The target was a bacterial shikimate kinase, or possibly one domain of it, with the sequence: MSDNVILVGFMGAGKSSVGRLLAKRLGRCFVETDDMITAKEGCLIPEIFTAKGEPHFRALEDEAVRLLALKRGDVIATGGGLPCREGRVEALQALGTVVWLSGELATLLERARRTGDRPMLDGKTREEIEALYKSREPYYAKADLGVDTTRLTPDQVAAEVWKALQARARPPHPALSPTGGEGSASR

The starting design was a 68-residue minibinder built on three helices: DDDDDDEEFERDFSVFMRMLRRMIYGPDSGLSPEQKRRLREAYDLLLERRDDPEFRKSFLRFYIDVYI

The two are predicted to dock like this:
């Protein structure tokens, strides 16, 4: 079983910054799935979409997920929408521990606007973003672990992910296991 | 519904094309001249396709999945 750590979550959750900090803490490489795609294709994502269309880009995402099987103990950040198709979270779970970086939507949006030059939000209404977040949340909730980032810095989030990974590695005493931990989702 | 999708497309497409213009013509994009040339070709093709209904739907899915 691969021991990769795979970060999922909505924009503003800090997947890239937390991912780099976590990889440094673990002594592992950090990889982004979009970078895997562009490196393999030799061109930028707008070029891929324009030349070959959205279905081809979607196939490249599937291939990037499959290629994660070649990674051994990396920290991987996914694009916000990548996990949000049938079968995608399950495929990621076969390749490592999936961690949802969650948070209150208002905080996530403020971070996205502040930390990144994110002009792509300029065309969206708040209602459109809320609807999108609601549609994606059930996919993220399938994750093996979760960390609420709302009140934490990226370094604190990385530390909390580290702690959750350590606790997962230790088998719980069966009589004391929380019943509310059905499946792999965590809060 | 279709009218809401058209309005959403026009807003998202306008923002996306502005991003491409900044990547192509901006002073600090970090892209090579060859990358900028290819983006310019992509920009022109996107303009040619923007009124195609199938392209508009495909673009919205792509935009949301990749950039939002």

The site on the target had two main parts. One comprised L44, I45, P46, E47, F49, T50, E54, F57 and R58, and faced all three binder helices. The other ran from M120 to K124, with M11, E128, L132 and R136 nearby, and faced the binder's first helix and C-terminal end. All structures and binding effects described here were computed, and none was measured. Each candidate was made from, and compared with, the best design up to that point, called the parent sequence.

The predicted affinity conferred by D12E+R38K trailed that of the parent sequence by a wide margin. In helix 1, D12 had formed a salt bridge with the target's K124. The longer glutamate kept it and reached G123, but brought its negative charge close to the target's E128. In helix 2, K38 still lay against the target's E47 but lacked the arginine's salt bridge. Either electrostatic change could have been responsible.

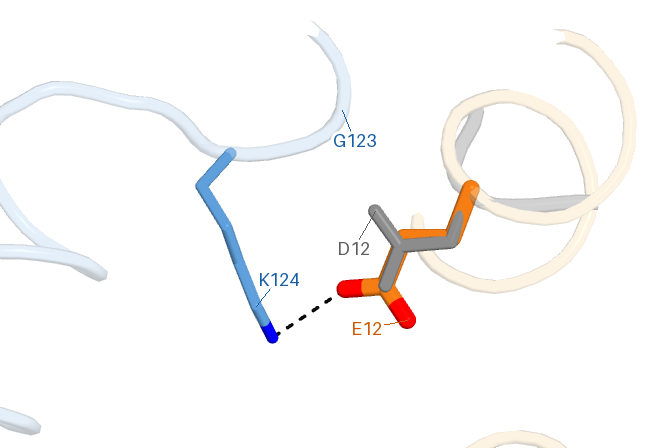
D12E beside target G123 and K124, with the old side chain in gray, the new one in orange and target residues in blue. Only one of the repeated predictions is pictured each time, with dashes for its possible hydrogen bonds; only those that persist from model to model count as bonds in the text.

V66T, applied to the same parent sequence, yielded a much looser binder in the prediction. The helix 3 valine had rested on the target's I45 and F57. Threonine kept F57 and hydrogen-bonded to R58, but let go of I45. Binder D12, V15 and R49 also lost contacts, although R38 gained one, so the cost may have come from a small shift of the whole interface.

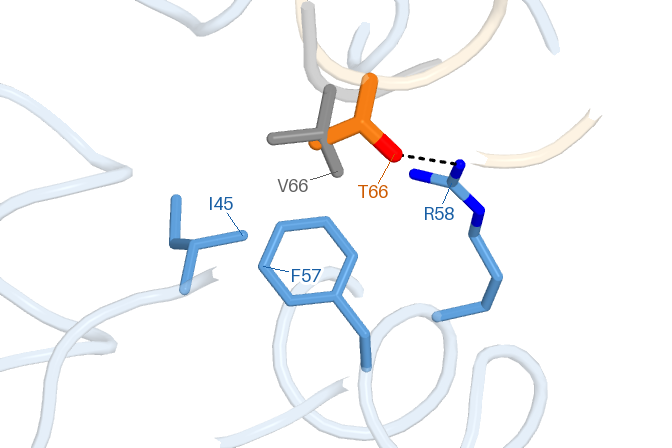
V66T with target I45, F57 and R58.

After L20I+Y67F+I68L, the binder was predicted to hold the target more loosely than the parent sequence did. Position 20 stayed on the target's P46, and F67, lacking the tyrosine hydroxyl, added the target's I45 to its contact with M120. The terminal L68 gave up the target's L121 and gained a backbone hydrogen bond to R136. These modest exchanges did not clearly account for the decline.

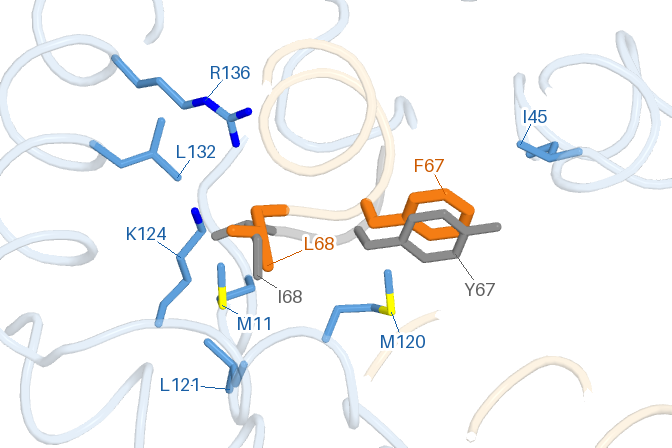
I68L and Y67F among target M11, I45, M120, L121, K124, L132 and R136.

With D12S on the binder, computed affinity increased, and this candidate became the parent sequence. Serine replaced the salt bridge to the target's K124 with hydrogen bonds to that lysine and to the backbone of G123. Binder V15 and I64 gained contact with G123 and K124 respectively, while D65 lost a salt bridge to the target's R85. A small, neutral hydroxyl probably allowed a closer approach to this loop, without adding negative charge near the target's E128.

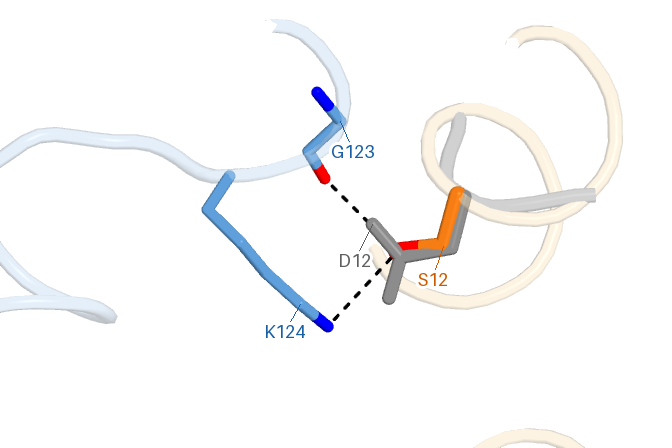
D12S with target G123 and K124.

When F59M+Y67W+I68L was introduced, the predicted result was a severe impairment of binding. In helix 3, M59 kept the contact with the target's F49 but could not pair with it ring to ring. The larger W67 spread from the target's M120 onto I45 and P46, L68 retained the isoleucine's neighbours, and binder I64 lost the target's K124. More contact was evidently no guarantee of a better fit. Crowding by tryptophan and the loss of an aromatic ring were both plausible causes.

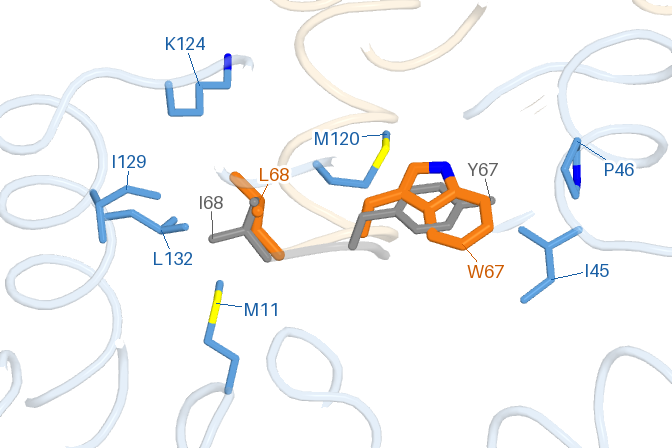
I68L and Y67W among target M11, I45, P46, M120, K124 and L132.

The modelled affinity conferred by A42K fell far below that of the parent sequence. The helix 2 alanine had sat against the target's T50, and with lysine there the complex could not be placed reliably. No new contacts could therefore be read, but a long, charged side chain was probably hard to accommodate at so close an approach.

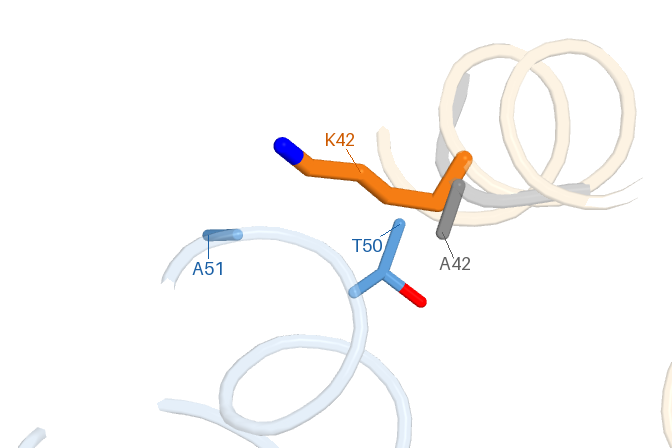
A42K laid onto the pose of the parent sequence, beside target T50 and A51.

V15I yielded a binder predicted to be equivalent to the parent sequence, and was not retained. Like valine, isoleucine lay on the target's M120 and D122, although it no longer touched G123. This helix 1 position seemed to have room for an extra carbon but no use for it.

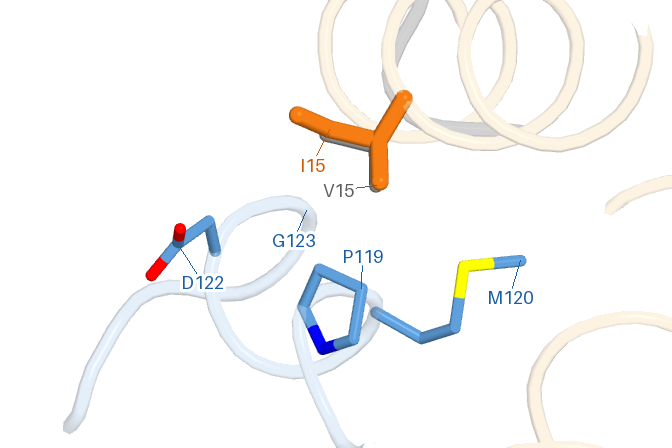
V15I with target P119, M120, D122 and G123.

After I64D+D65G, the binder was expected to hold the target more tightly, and the pair entered the parent sequence. Near the end of helix 3, D64 replaced nonpolar contact with the target's K124 by a salt bridge, while keeping L132 and a backbone hydrogen bond to R136. D65 had, in the parent model, bridged to the target's R58 and R136 but also lain near the like-charged E54. Glycine removed attraction and repulsion together and only grazed the surface, and binder I68 lost the target's M120. A polar partner for the lysine, relief of repulsion or a freer backbone might each have helped.

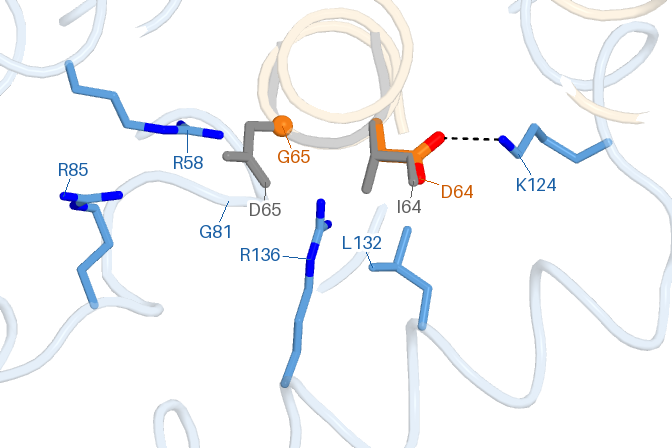
I64D and D65G among target R58, G81, R85, K124, L132 and R136.

With R18E+I68L on the binder, computed affinity matched that of the parent sequence, which was kept. R18, in helix 1, had only brushed the target's D122, and glutamate found no stable partner. L68 regained the target's M120 while preserving the other contacts of isoleucine. Either both mutations mattered little or their effects cancelled.

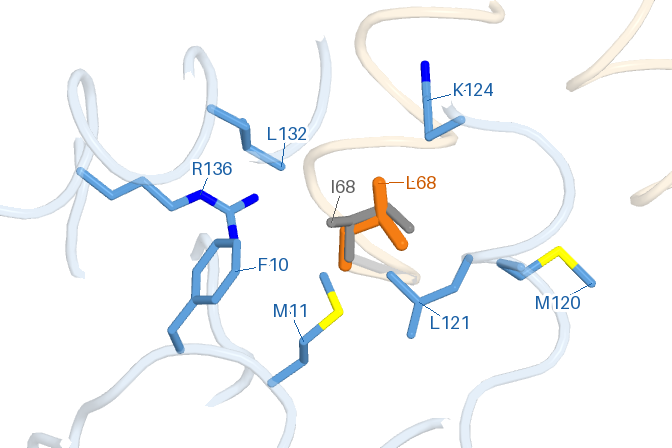
I68L among target M11, M120, L121, K124, L132 and R136.

When A42V+V66T+I68L was introduced, predicted binding improved, and all three mutations passed into the parent sequence. V42 extended from the target's T50 onto P46 and E47, suggesting space for a compact nonpolar group where lysine had been unfavourable. T66 again hydrogen-bonded to the target's R58, but this time kept I45 as well as F57, and L68 recovered M120. Binder R11 and F62 gained hydrogen bonds, while F16, L46 and D64 each lost some packing. No single mutation could be credited, and the contrast with V66T alone suggested that the effect of threonine depended on its surroundings.

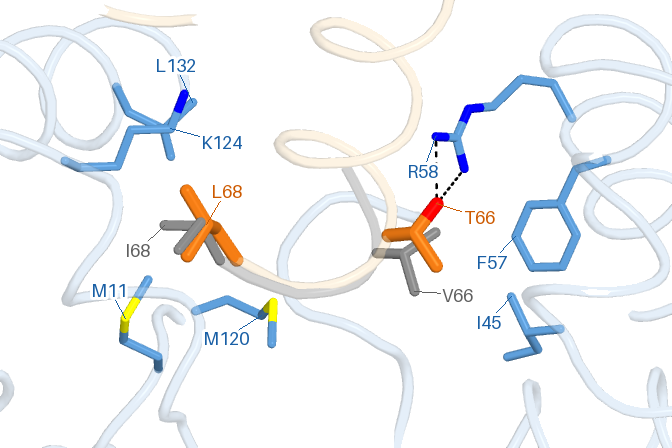
I68L and V66T among target M11, I45, F57, R58, M120, K124 and L132.

The predicted affinity conferred by L39K lagged far behind that of the parent sequence. The helix 2 leucine had covered the target's L44, and the lysine candidate gave no dependable binding arrangement. Putting a charge in place of this leucine pairing probably disrupted the hydrophobic face, even with the target's acidic E47 nearby.

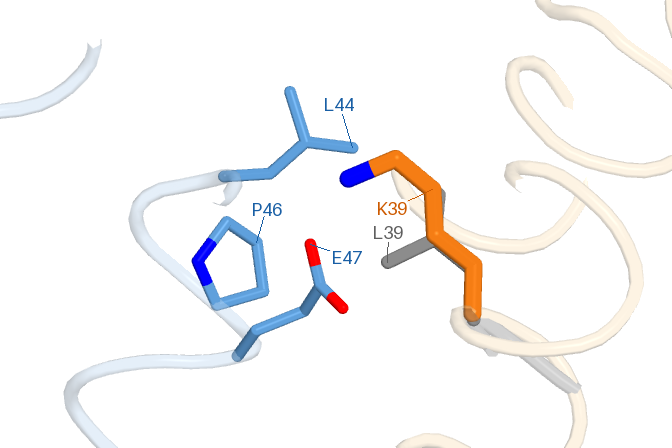
L39K laid onto the pose of the parent sequence, beside target L44, P46 and E47.

S12T+F62M yielded a far looser binder in the model. T12 touched the target's G123 and K124 but made neither of the serine's hydrogen bonds, perhaps because its methyl group turned the hydroxyl away. In helix 3, M62 stayed on the target's F49 and E54 and reached G53, but lost I45 and the backbone hydrogen bond to R58. Binder V42 and F55 also lost packing, although F16 and D64 gained some. Both parts of the site were disturbed, so the cost could not be apportioned.

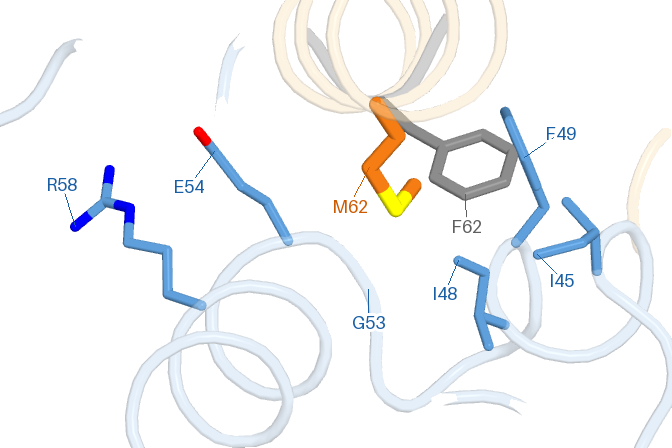
F62M among target I45, F49, G53, E54 and R58.

After R11K, the binder was predicted to hold the target about as tightly as the parent sequence did. The helix 1 arginine had hydrogen-bonded to the backbone of the target's G123 and formed a salt bridge with E128, whereas lysine merely touched G123. Those bonds apparently added little, possibly because water competed for them. The mutation was not carried forward.

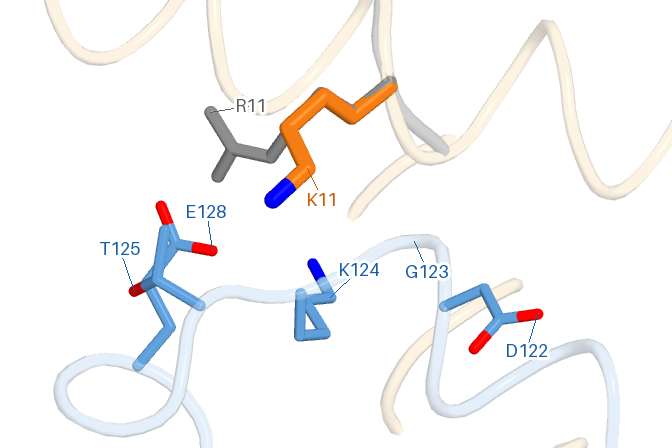
R11K beside target G123, K124 and E128.

With L45E+D64N on the binder, computed affinity was essentially unchanged, and the parent sequence stood. E45, in helix 2, lay on the target's T50 as leucine had, and binder L46 regained that contact. N64 exchanged the salt bridge with the target's K124 for a hydrogen bond and kept the backbone bond to R136. A neutral polar partner thus appeared sufficient for this lysine.

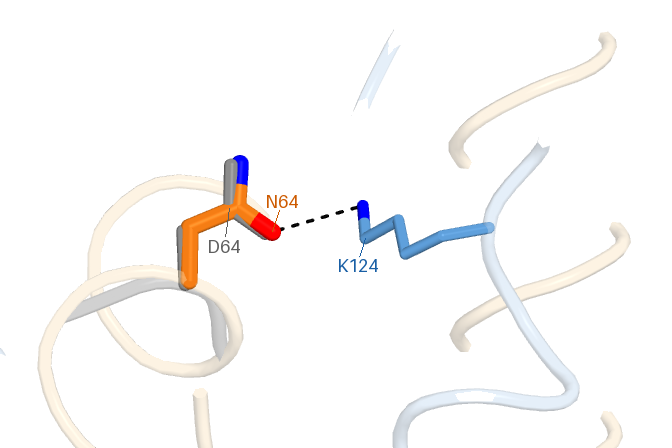
D64N with target K124.

When R11K+S58D was introduced, the prediction was no appreciable change in binding, and neither mutation was kept. K11 again lacked the arginine's polar bonds. In helix 3, S58 had scarcely met the target's F49 and E54, whereas aspartate hydrogen-bonded to the E54 backbone while approaching its negative charge. Since R11K alone had been neutral, this attraction and repulsion may have roughly balanced.

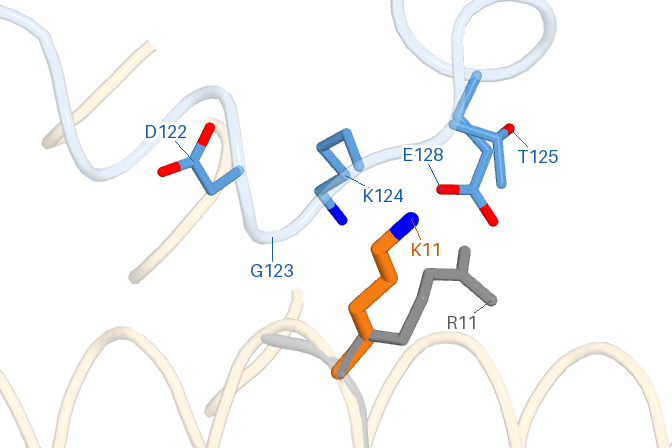
R11K with target D122, G123, K124 and E128.

The expected affinity conferred by Y63L about equalled that of the parent sequence, which remained in place. The helix 3 tyrosine had touched the target's M120 and K124 and hydrogen-bonded to the M120 backbone. Leucine kept only the packing on M120. Binder S12 and V15 lost their links to the target's G123, while F16, G65 and Y67 picked up contacts. These gains may have compensated, or covering the methionine may have been the tyrosine's main contribution.

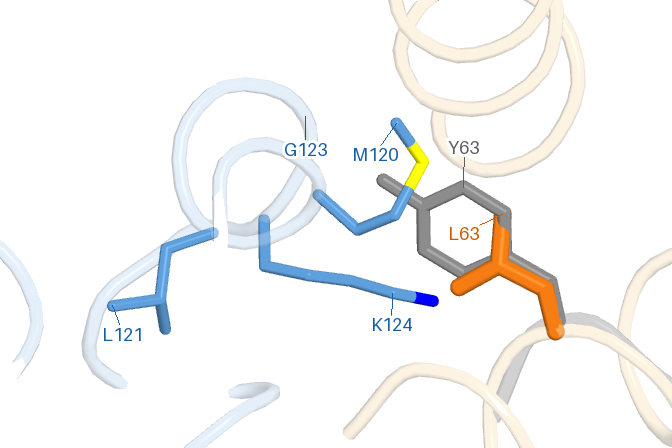
Y63L with target M120, L121, G123 and K124.

The best design overall carried D12S+A42V+I64D+D65G+V66T+I68L. It was predicted to bind far better than the starting design, with a confidently modelled interface, and its sequence was: DDDDDDEEFERSFSVFMRMLRRMIYGPDSGLSPEQKRRLREVYDLLLERRDDPEFRKSFLRFYDGTYL

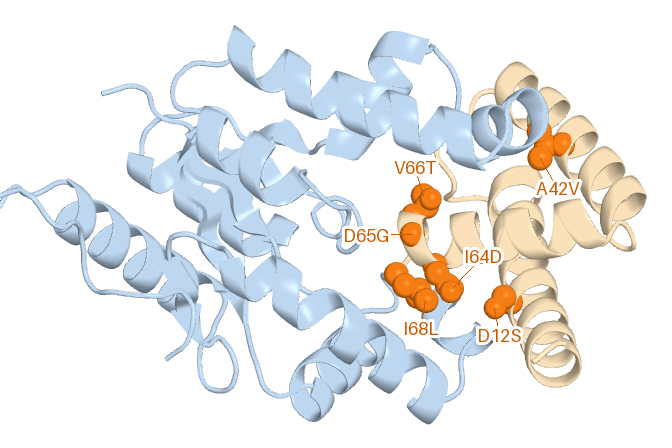
The final complex, with the target in pale blue, the binder in pale orange and side chains differing from the start as orange spheres.

Taken together, the predictions favoured a closely fitted hydrophobic face with well-placed polar groups. Binder L39 covered the target's L44, the compact V42 met P46, E47 and T50, and the rings of F55, F59 and F62 gathered around F49. Binder V15, M19, Y63, Y67 and L68 surrounded the target's M120. Among polar contacts, the predictions favoured a small serine at binder position 12 for the target's G123 and K124, and accepted aspartate or asparagine at 64, next to glycine at 65. T66 suited the target's R58 only in a design where it also kept I45. Binder positions 11, 15, 18, 45, 58 and 63 tolerated the substitutions tried. The clearest thing to avoid was lysine at 39 or 42. Less certainly, because they came in combinations, the predictions disfavoured side chains larger than serine at 12, loss of the R38 salt bridge, methionine at 59 or 62, and replacement of Y67.